Researcher: The target is regulatory protein RecX from an unclassified Microbulbifer, possibly just one domain of it: MPYSKQGISANFPQALLGAALALLARREYSRLELRRKLTGRFPDADFGALFEYLQRHNYQSDRRFAQVFVRSRVQRGQGPLRISRELQQRGIAGDLASGALTQAEVDWFAFAQEQLQRKYSVPIGAMPPDQRAKEYARRQRYLAYRGFPAEVIHWVLGDQ

The starting minibinder is: MREEFRRRMARARTEPELFQVYRDFYAALLREEGYDPDEDAPLLPESIAEEAFTLFEEFRRRL

Predicted complex (target, then binder):
Amino acid sequence: MPYSKQGISANFPQALLGAALALLARREYSRLELRRKLTGRFPDADFGALFEYLQRHNYQSDRRFAQVFVRSRVQRGQGPLRISRELQQRGIAGDLASGALTQAEVDWFAFAQEQLQRKYSVPIGAMPPDQRAKEYARRQRYLAYRGFPAEVIHWVLGDQ
Amino acid sequence: MREEFRRRMARARTEPELFQVYRDFYAALLREEGYDPDEDAPLLPESIAEEAFTLFEEFRRRL
Repeated sequence: MPYSKQGISANFPQALLGAALALLARREYSRLELRRKLTGRFPDADFGALFEYLQRHNYQSDRRFAQVFVRSRVQRGQGPLRISRELQQRGIAGDLASGALTQAEVDWFAFAQEQLQRKYSVPIGAMPPDQRAKEYARRQRYLAYRGFPAEVIHWVLGDQ
Repeated sequence: MREEFRRRMARARTEPELFQVYRDFYAALLREEGYDPDEDAPLLPESIAEEAFTLFEEFRRRL
């Protein structure tokens, strides 16, 4: 039966709402992620009506998802460019993505330095001069892969 | 076990309280199926998941 609140029609089956709430009972989902998980079982459903219902009742929030996602990825040692790209892949972009990153209150310069120190124990300046350029490039690629911006990488490696 | 969660759902006064009981019920059903809800557990089989949701919806409609 379609779910609706008094006097407002929303055309989605009870089974769709049940599946959505079962997923959300496990963790936060972005709207795009949740739709992708449900589309195979409910290809013709009115997902617009579903998401209006879920958001009205605060069951689903892209804002909450983004906040939790950023925290999780910071715990994995990821930098802000990679986190932003992964958020975009899950339908979180623009002000919402940048807001979640800002709200995490991460000092990306200090955080990148911490990641570098965990990975490499020998400072570049302590190496033979003929090896320093190669090591600088190696560490630059490591931090870039983690998703740190060039300004942050340059600053951190300048202290090596 | 269903009767315990039915009583808890009857006591919920708000939809967020009720949804929390539903989450606890889902976790209890996972444990009954031999999974640890705090680890990487699968979703419940559809028929069991539907039973849990039907109970939640019964009480949600009464709020």

Modeller: Every structure and binding effect here is a model's prediction, not a measurement.

Researcher: The first step is Y22G, Y26F, F56L and E57S. Binder Y22 and F56 rest on target L21, Y26 lies against target A22 and R26, and E57 grazes target Q14. Does binding go down?

Modeller: Yes, it is predicted to drop, and no reliable pose emerges. Removing two rings around target L21 may contribute, but the replacements can't be judged separately.

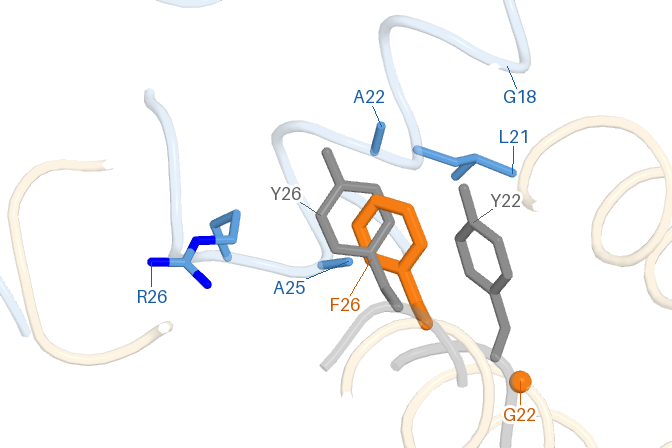
Binder Y26F and Y22G overlaid on the earlier pose near target L21, A22 and R26, with old side chains gray, new ones orange and target residues blue. Throughout, dashed lines are the polar contacts of just the one model drawn; the text follows the consensus of the predictions, so the two can differ.

Researcher: Take R13K, E15P, P37F and E57A. Binder E15 hydrogen-bonds to and lies against target H57 and Y59. P37 brushes target R26, E57 brushes target Q14, and R13 has no steady partner. Should this variant bind worse than the current lead?

Modeller: Yes, it is expected to bind worse, and its placement is uncertain. Proline cannot supply the glutamate's hydrogen bonds, which is one possible cause.

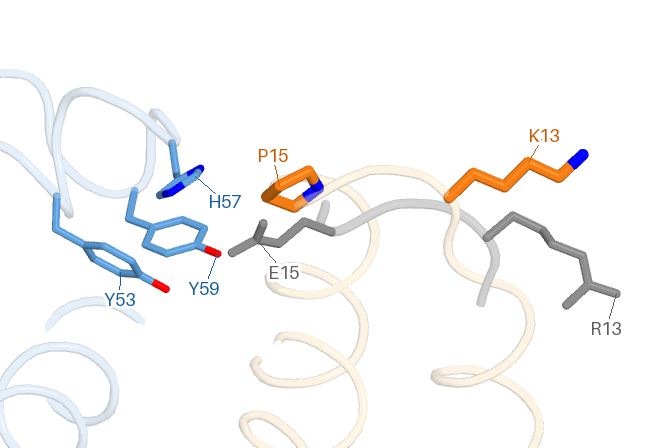
Binder E15P and R13K, with target Y53, H57 and Y59.

Researcher: Would E15W with L43Y mature affinity? E15 has those same bonds, and binder loop residue L43 touches target L23.

Modeller: No, predicted affinity erodes, with no dependable pose. Tryptophan may fit poorly where a carboxylate accepts hydrogen bonds, though the tyrosine could also be responsible.

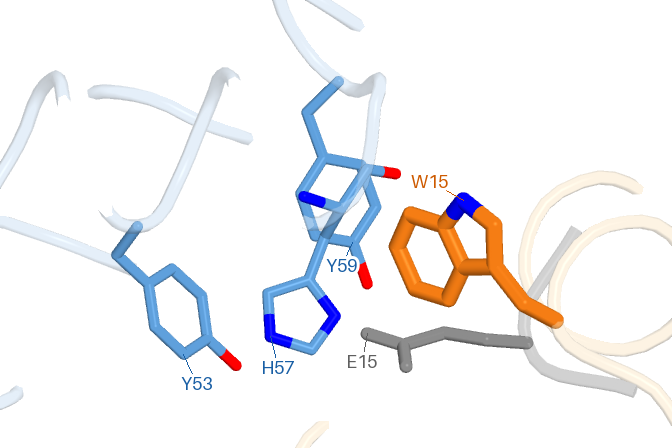
Binder E15W overlaid on the earlier pose, beside target Y53, H57 and Y59.

Researcher: Binder F19 sits against target L21, A25 and Y59, and E46 forms a salt bridge with target R41. If I introduce F19Y, P37L, E46Q and F56I, does binding fall?

Modeller: Yes, the model has it falling and cannot place the binder confidently. Glutamine gives up the charge pairing, and both rings changed here border target L21, so there are several suspects.

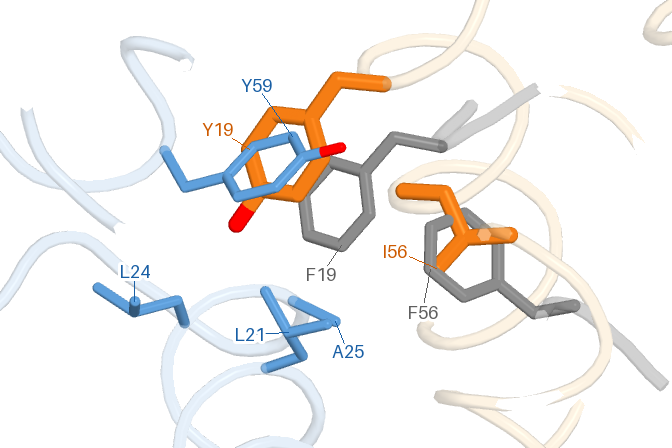
Binder F19Y and F56I, with target L21, L24, A25 and Y59.

Researcher: Binder F53 covers target Q14, L17, G18 and L21. Should F53N alone bind worse than the current lead?

Modeller: Yes, it should, and the pose becomes uncertain. Target G18 has no side chain, leaving room for a ring beside the leucines. A small polar amide probably cannot cover that greasy surface.

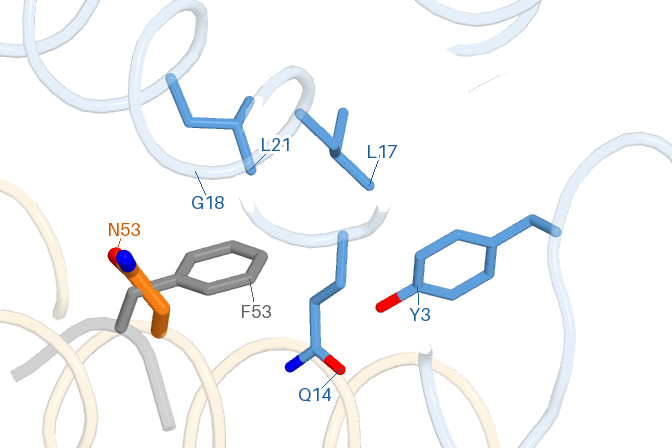
Binder F53N, with target Q14, L17, G18 and L21.

Researcher: Do R23M and E57K count as affinity-maturing? Binder R23 leans on target A25, while E57 only skims target Q14.

Modeller: No, computed affinity declines, and no trustworthy pose appears. These modest contacts don't explain the loss.

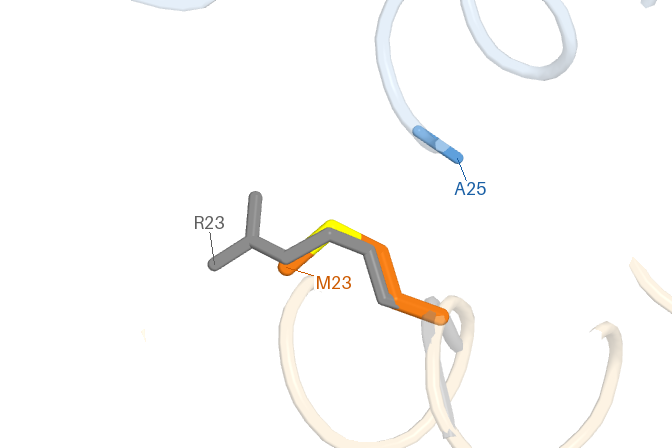
Binder R23M overlaid on the earlier pose, next to target A25.

Researcher: If F19P alone replaces the binder ring on target L21, A25 and Y59, does binding go down?

Modeller: Yes, it drops in the prediction, without a settled pose. Proline removes the aromatic surface and lacks the backbone NH a helix uses, so packing and helix shape may both suffer.

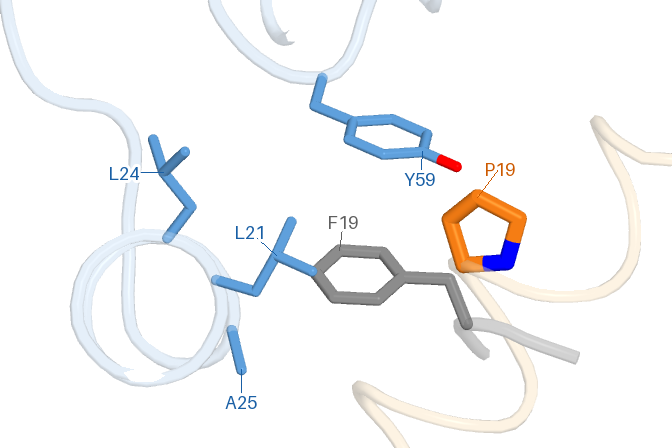
Binder F19P, with target L21, L24, A25 and Y59.

Researcher: Consider A41R, F53N, F56I and E57L. Binder F53 and F56 share target L21, while A41 and E57 just reach target R26 and Q14, respectively. Should this be weaker than the current lead?

Modeller: Yes, it is predicted to be weaker, with no clear placement. F53N does that by itself, and its companions don't rescue it.

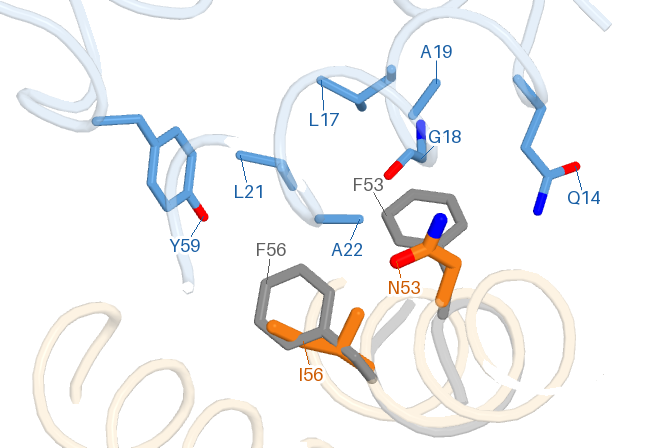
Binder F53N and F56I overlaid on the earlier pose, near target L17, G18, L21 and Y59.

Researcher: Would F19W mature affinity? The binder's phenylalanine meets target L21, A25 and Y59.

Modeller: Yes, predicted affinity improves, and this becomes the current lead. W19 keeps those partners and adds target L24. The larger ring system likely fills this hydrophobic patch more completely.

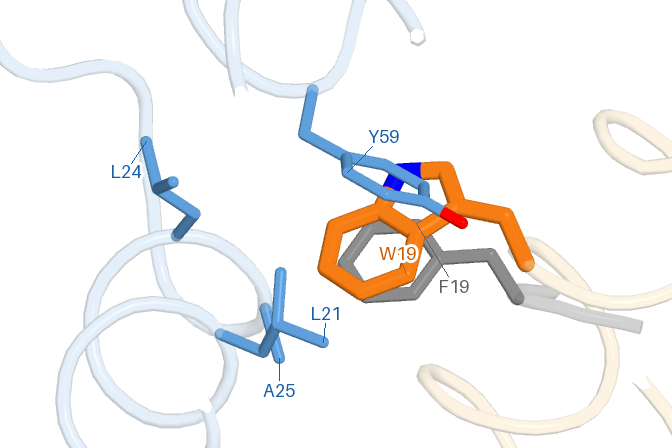
Binder F19W, with target L21, L24, A25 and Y59.

Researcher: Binder F53 still spans target Q14, L17, G18 and L21, and E57 lightly touches target Q14, L17 and Y53. With F53A and E57K, does binding go down?

Modeller: Yes, modelled binding drops sharply, and no reliable pose remains. Alanine is nonpolar but tiny, so size may matter at binder position 53, although E57K clouds that reading.

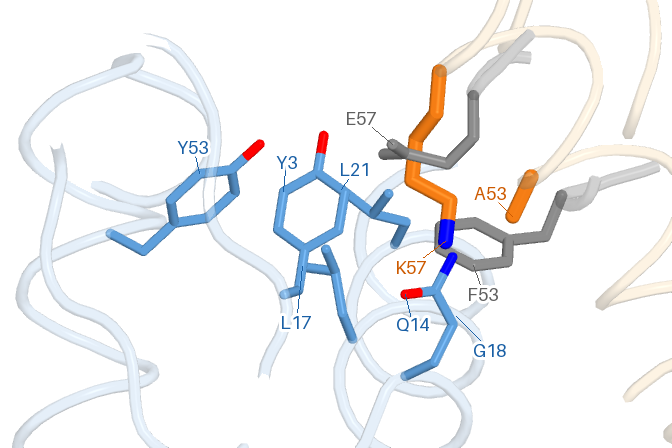
Binder F53A and E57K, with target Q14, L17, G18, L21 and Y53.

Researcher: The next step is W19F, R23K, A41P and I48V. Binder W19 fills its patch, R23 touches target A25, A41's backbone hydrogen-bonds to target R26, and I48 has no lasting contact. Should it bind worse than the current lead?

Modeller: Yes, the prediction is worse. F19 loses target A25, which K23 still touches. P41 rests on target R26 without the hydrogen bond. Binder D40 gains a salt bridge to that arginine, while E15 stops packing against target Y59. Undoing the tryptophan probably contributes, given its benefit alone.

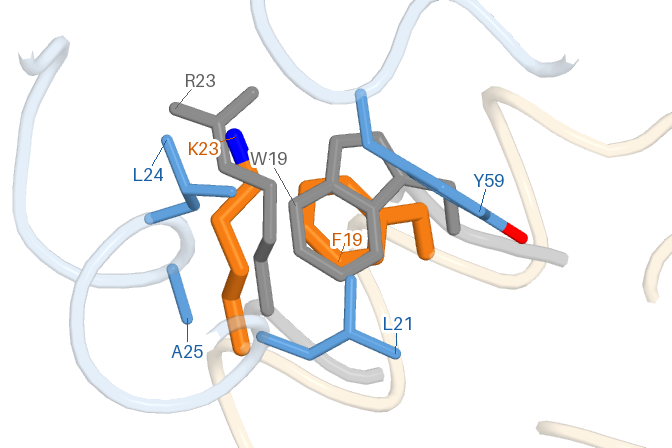
Binder W19F and R23K, with target L21, L24, A25 and Y59.

Researcher: In the binder's loop, E39's backbone hydrogen-bonds to target R26, and L43 touches target L23. Would E39R with L43D be affinity-maturing?

Modeller: Yes, predicted affinity rises greatly, making this the current lead. D43 forms a salt bridge with target R26, which R39 only brushes. An acid plausibly suits this basic spot better than leucine, but neither replacement is tested alone.

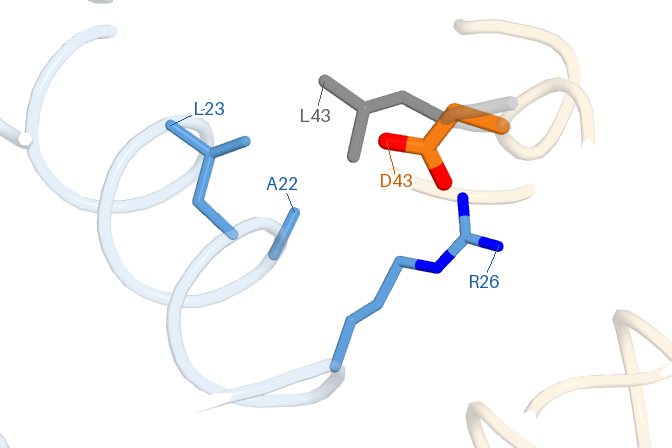
Binder L43D, with target A22, L23 and R26.

Researcher: Binder L30 packing, A41's backbone bond and D43's salt bridge all involve target R26, while F56 lies on target L21 and Y59. Does binding fall with L30F, A41V, D43A and F56L?

Modeller: Yes, steeply in the model, and the pose is no longer dependable. Losing the acid and shrinking F56 are both plausible causes.

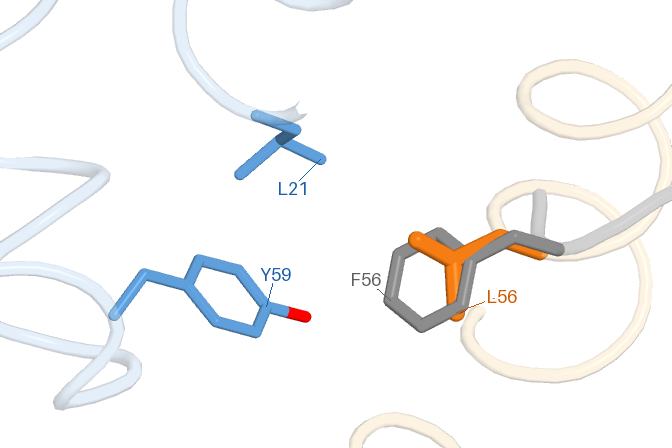
Binder F56L overlaid on the earlier pose, beside target L21 and Y59.

Researcher: Take Y26W, L30F, R39E and E57R. Binder Y26 covers target A22, A25 and R26. L30 rests on that arginine, R39 grazes it, and E57 grazes target L17 and Y53. Should this bind worse than the current lead?

Modeller: Yes, it is expected to be far worse. The pose shifts. W26 loses target R26, though F30 keeps it, and E39 skims target R27. Binder R57 and R60 gain hydrogen bonds to target Q14 and Y59, respectively, but A41's backbone bond and E15's packing disappear. The bulkier rings may push the binder out of position.

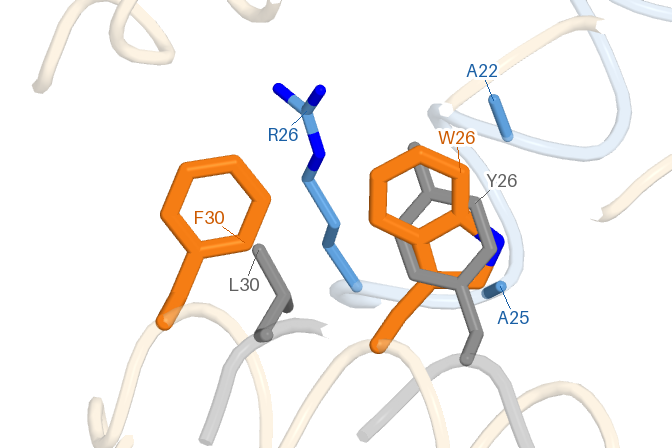
Binder Y26W and L30F, with target A22, A25 and R26.

Researcher: Would E15Q with L30Q mature affinity? Binder E15 bonds to target H57 and Y59, and L30 leans on target R26.

Modeller: No, computed affinity erodes. Q15 hydrogen-bonds to target Y53 and Y59, and Q30 has no steady partner. The binder shifts, gaining contacts that include a salt bridge from its R23 to target E28, but its W19 and Y22 leave target L21. The new polar contacts apparently don't repay that lost hydrophobic packing.

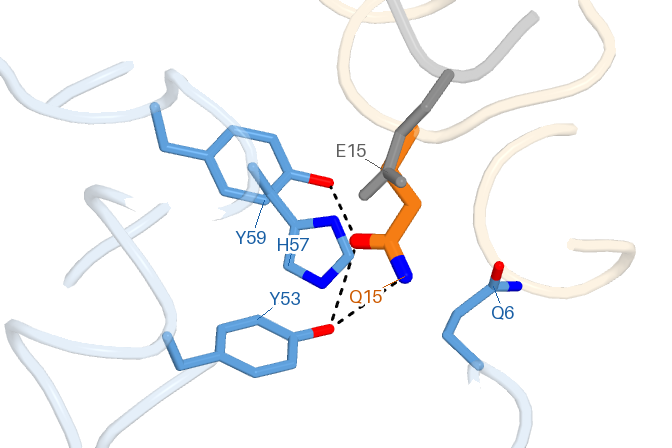
Binder E15Q, with target Y53, H57 and Y59.

Researcher: Binder R23 touches target A25, R60 hydrogen-bonds to target Y53, and L44 and A49 have no steady contacts. If I introduce R23K, L44P, A49Y and R60K, does binding go down?

Modeller: No, it is predicted to go up, so this becomes the current lead. Both lysines keep the arginines' contacts. Y49 lies over target G18, A19 and A22 and hydrogen-bonds to target R41, while P44 rests on target R26. Binder A41 and D43 release that arginine, but D36's backbone bonds to it and D40 forms a salt bridge with target R27. Small target residues probably leave room for the tyrosine, though the credit can't be divided.

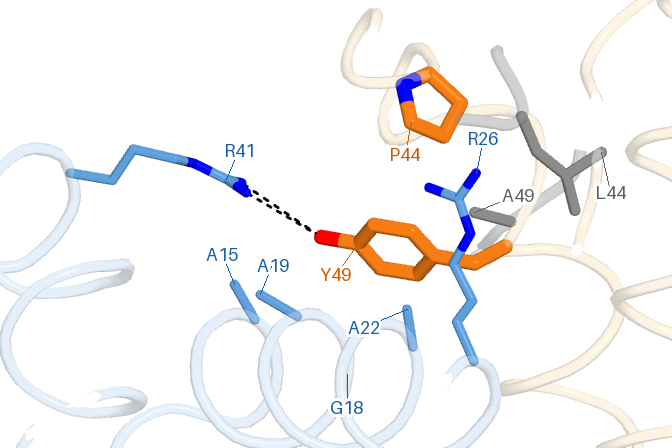
Binder A49Y and L44P, with target G18, A19, A22, R26 and R41.

Researcher: Which design is best overall?

Modeller: That one, carrying F19W, R23K, E39R, L43D, L44P, A49Y and R60K. It has a confident modelled interface and is predicted to bind far better than the start: MREEFRRRMARARTEPELWQVYKDFYAALLREEGYDPDRDAPDPPESIYEEAFTLFEEFKRRL

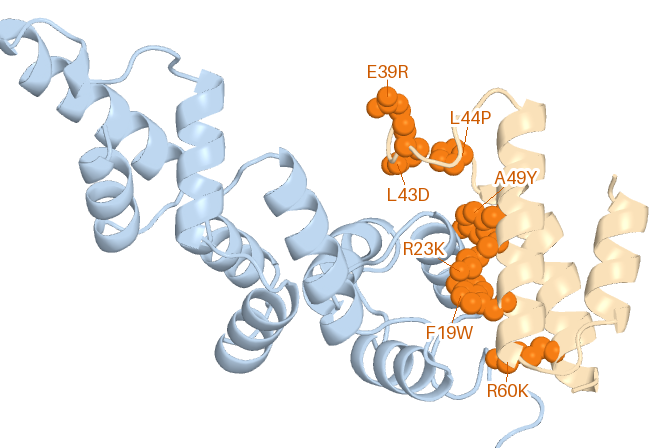
The final complex, target pale blue and binder pale orange, with side chains that differ from the start as orange spheres.

Researcher: What does this target want from a binder?

Modeller: The predictions favor aromatic cover for the target helix around G18, L21 and A25. Tryptophan at binder position 19 and phenylalanine at 53 have the clearest support, from single replacements. Binder Y22, Y26, Y49 and F56 extend that cover, though they are only tested in groups.

Around it, the predictions favor polar partners. Binder E15 bonds to target H57 and Y59, and binder K60 to target Y53. Binder acids D40, D43 and E46 end up paired with target R27, K37 and R41, respectively. Target R26 takes backbone bonds from binder D36 and R39, and packing from Y26, L30 and P44.

They argue against proline at binder position 19, small or polar side chains at 53, and trading packing on target L21 for peripheral polar contacts. Extra bulk appears useful only where the target has room for it.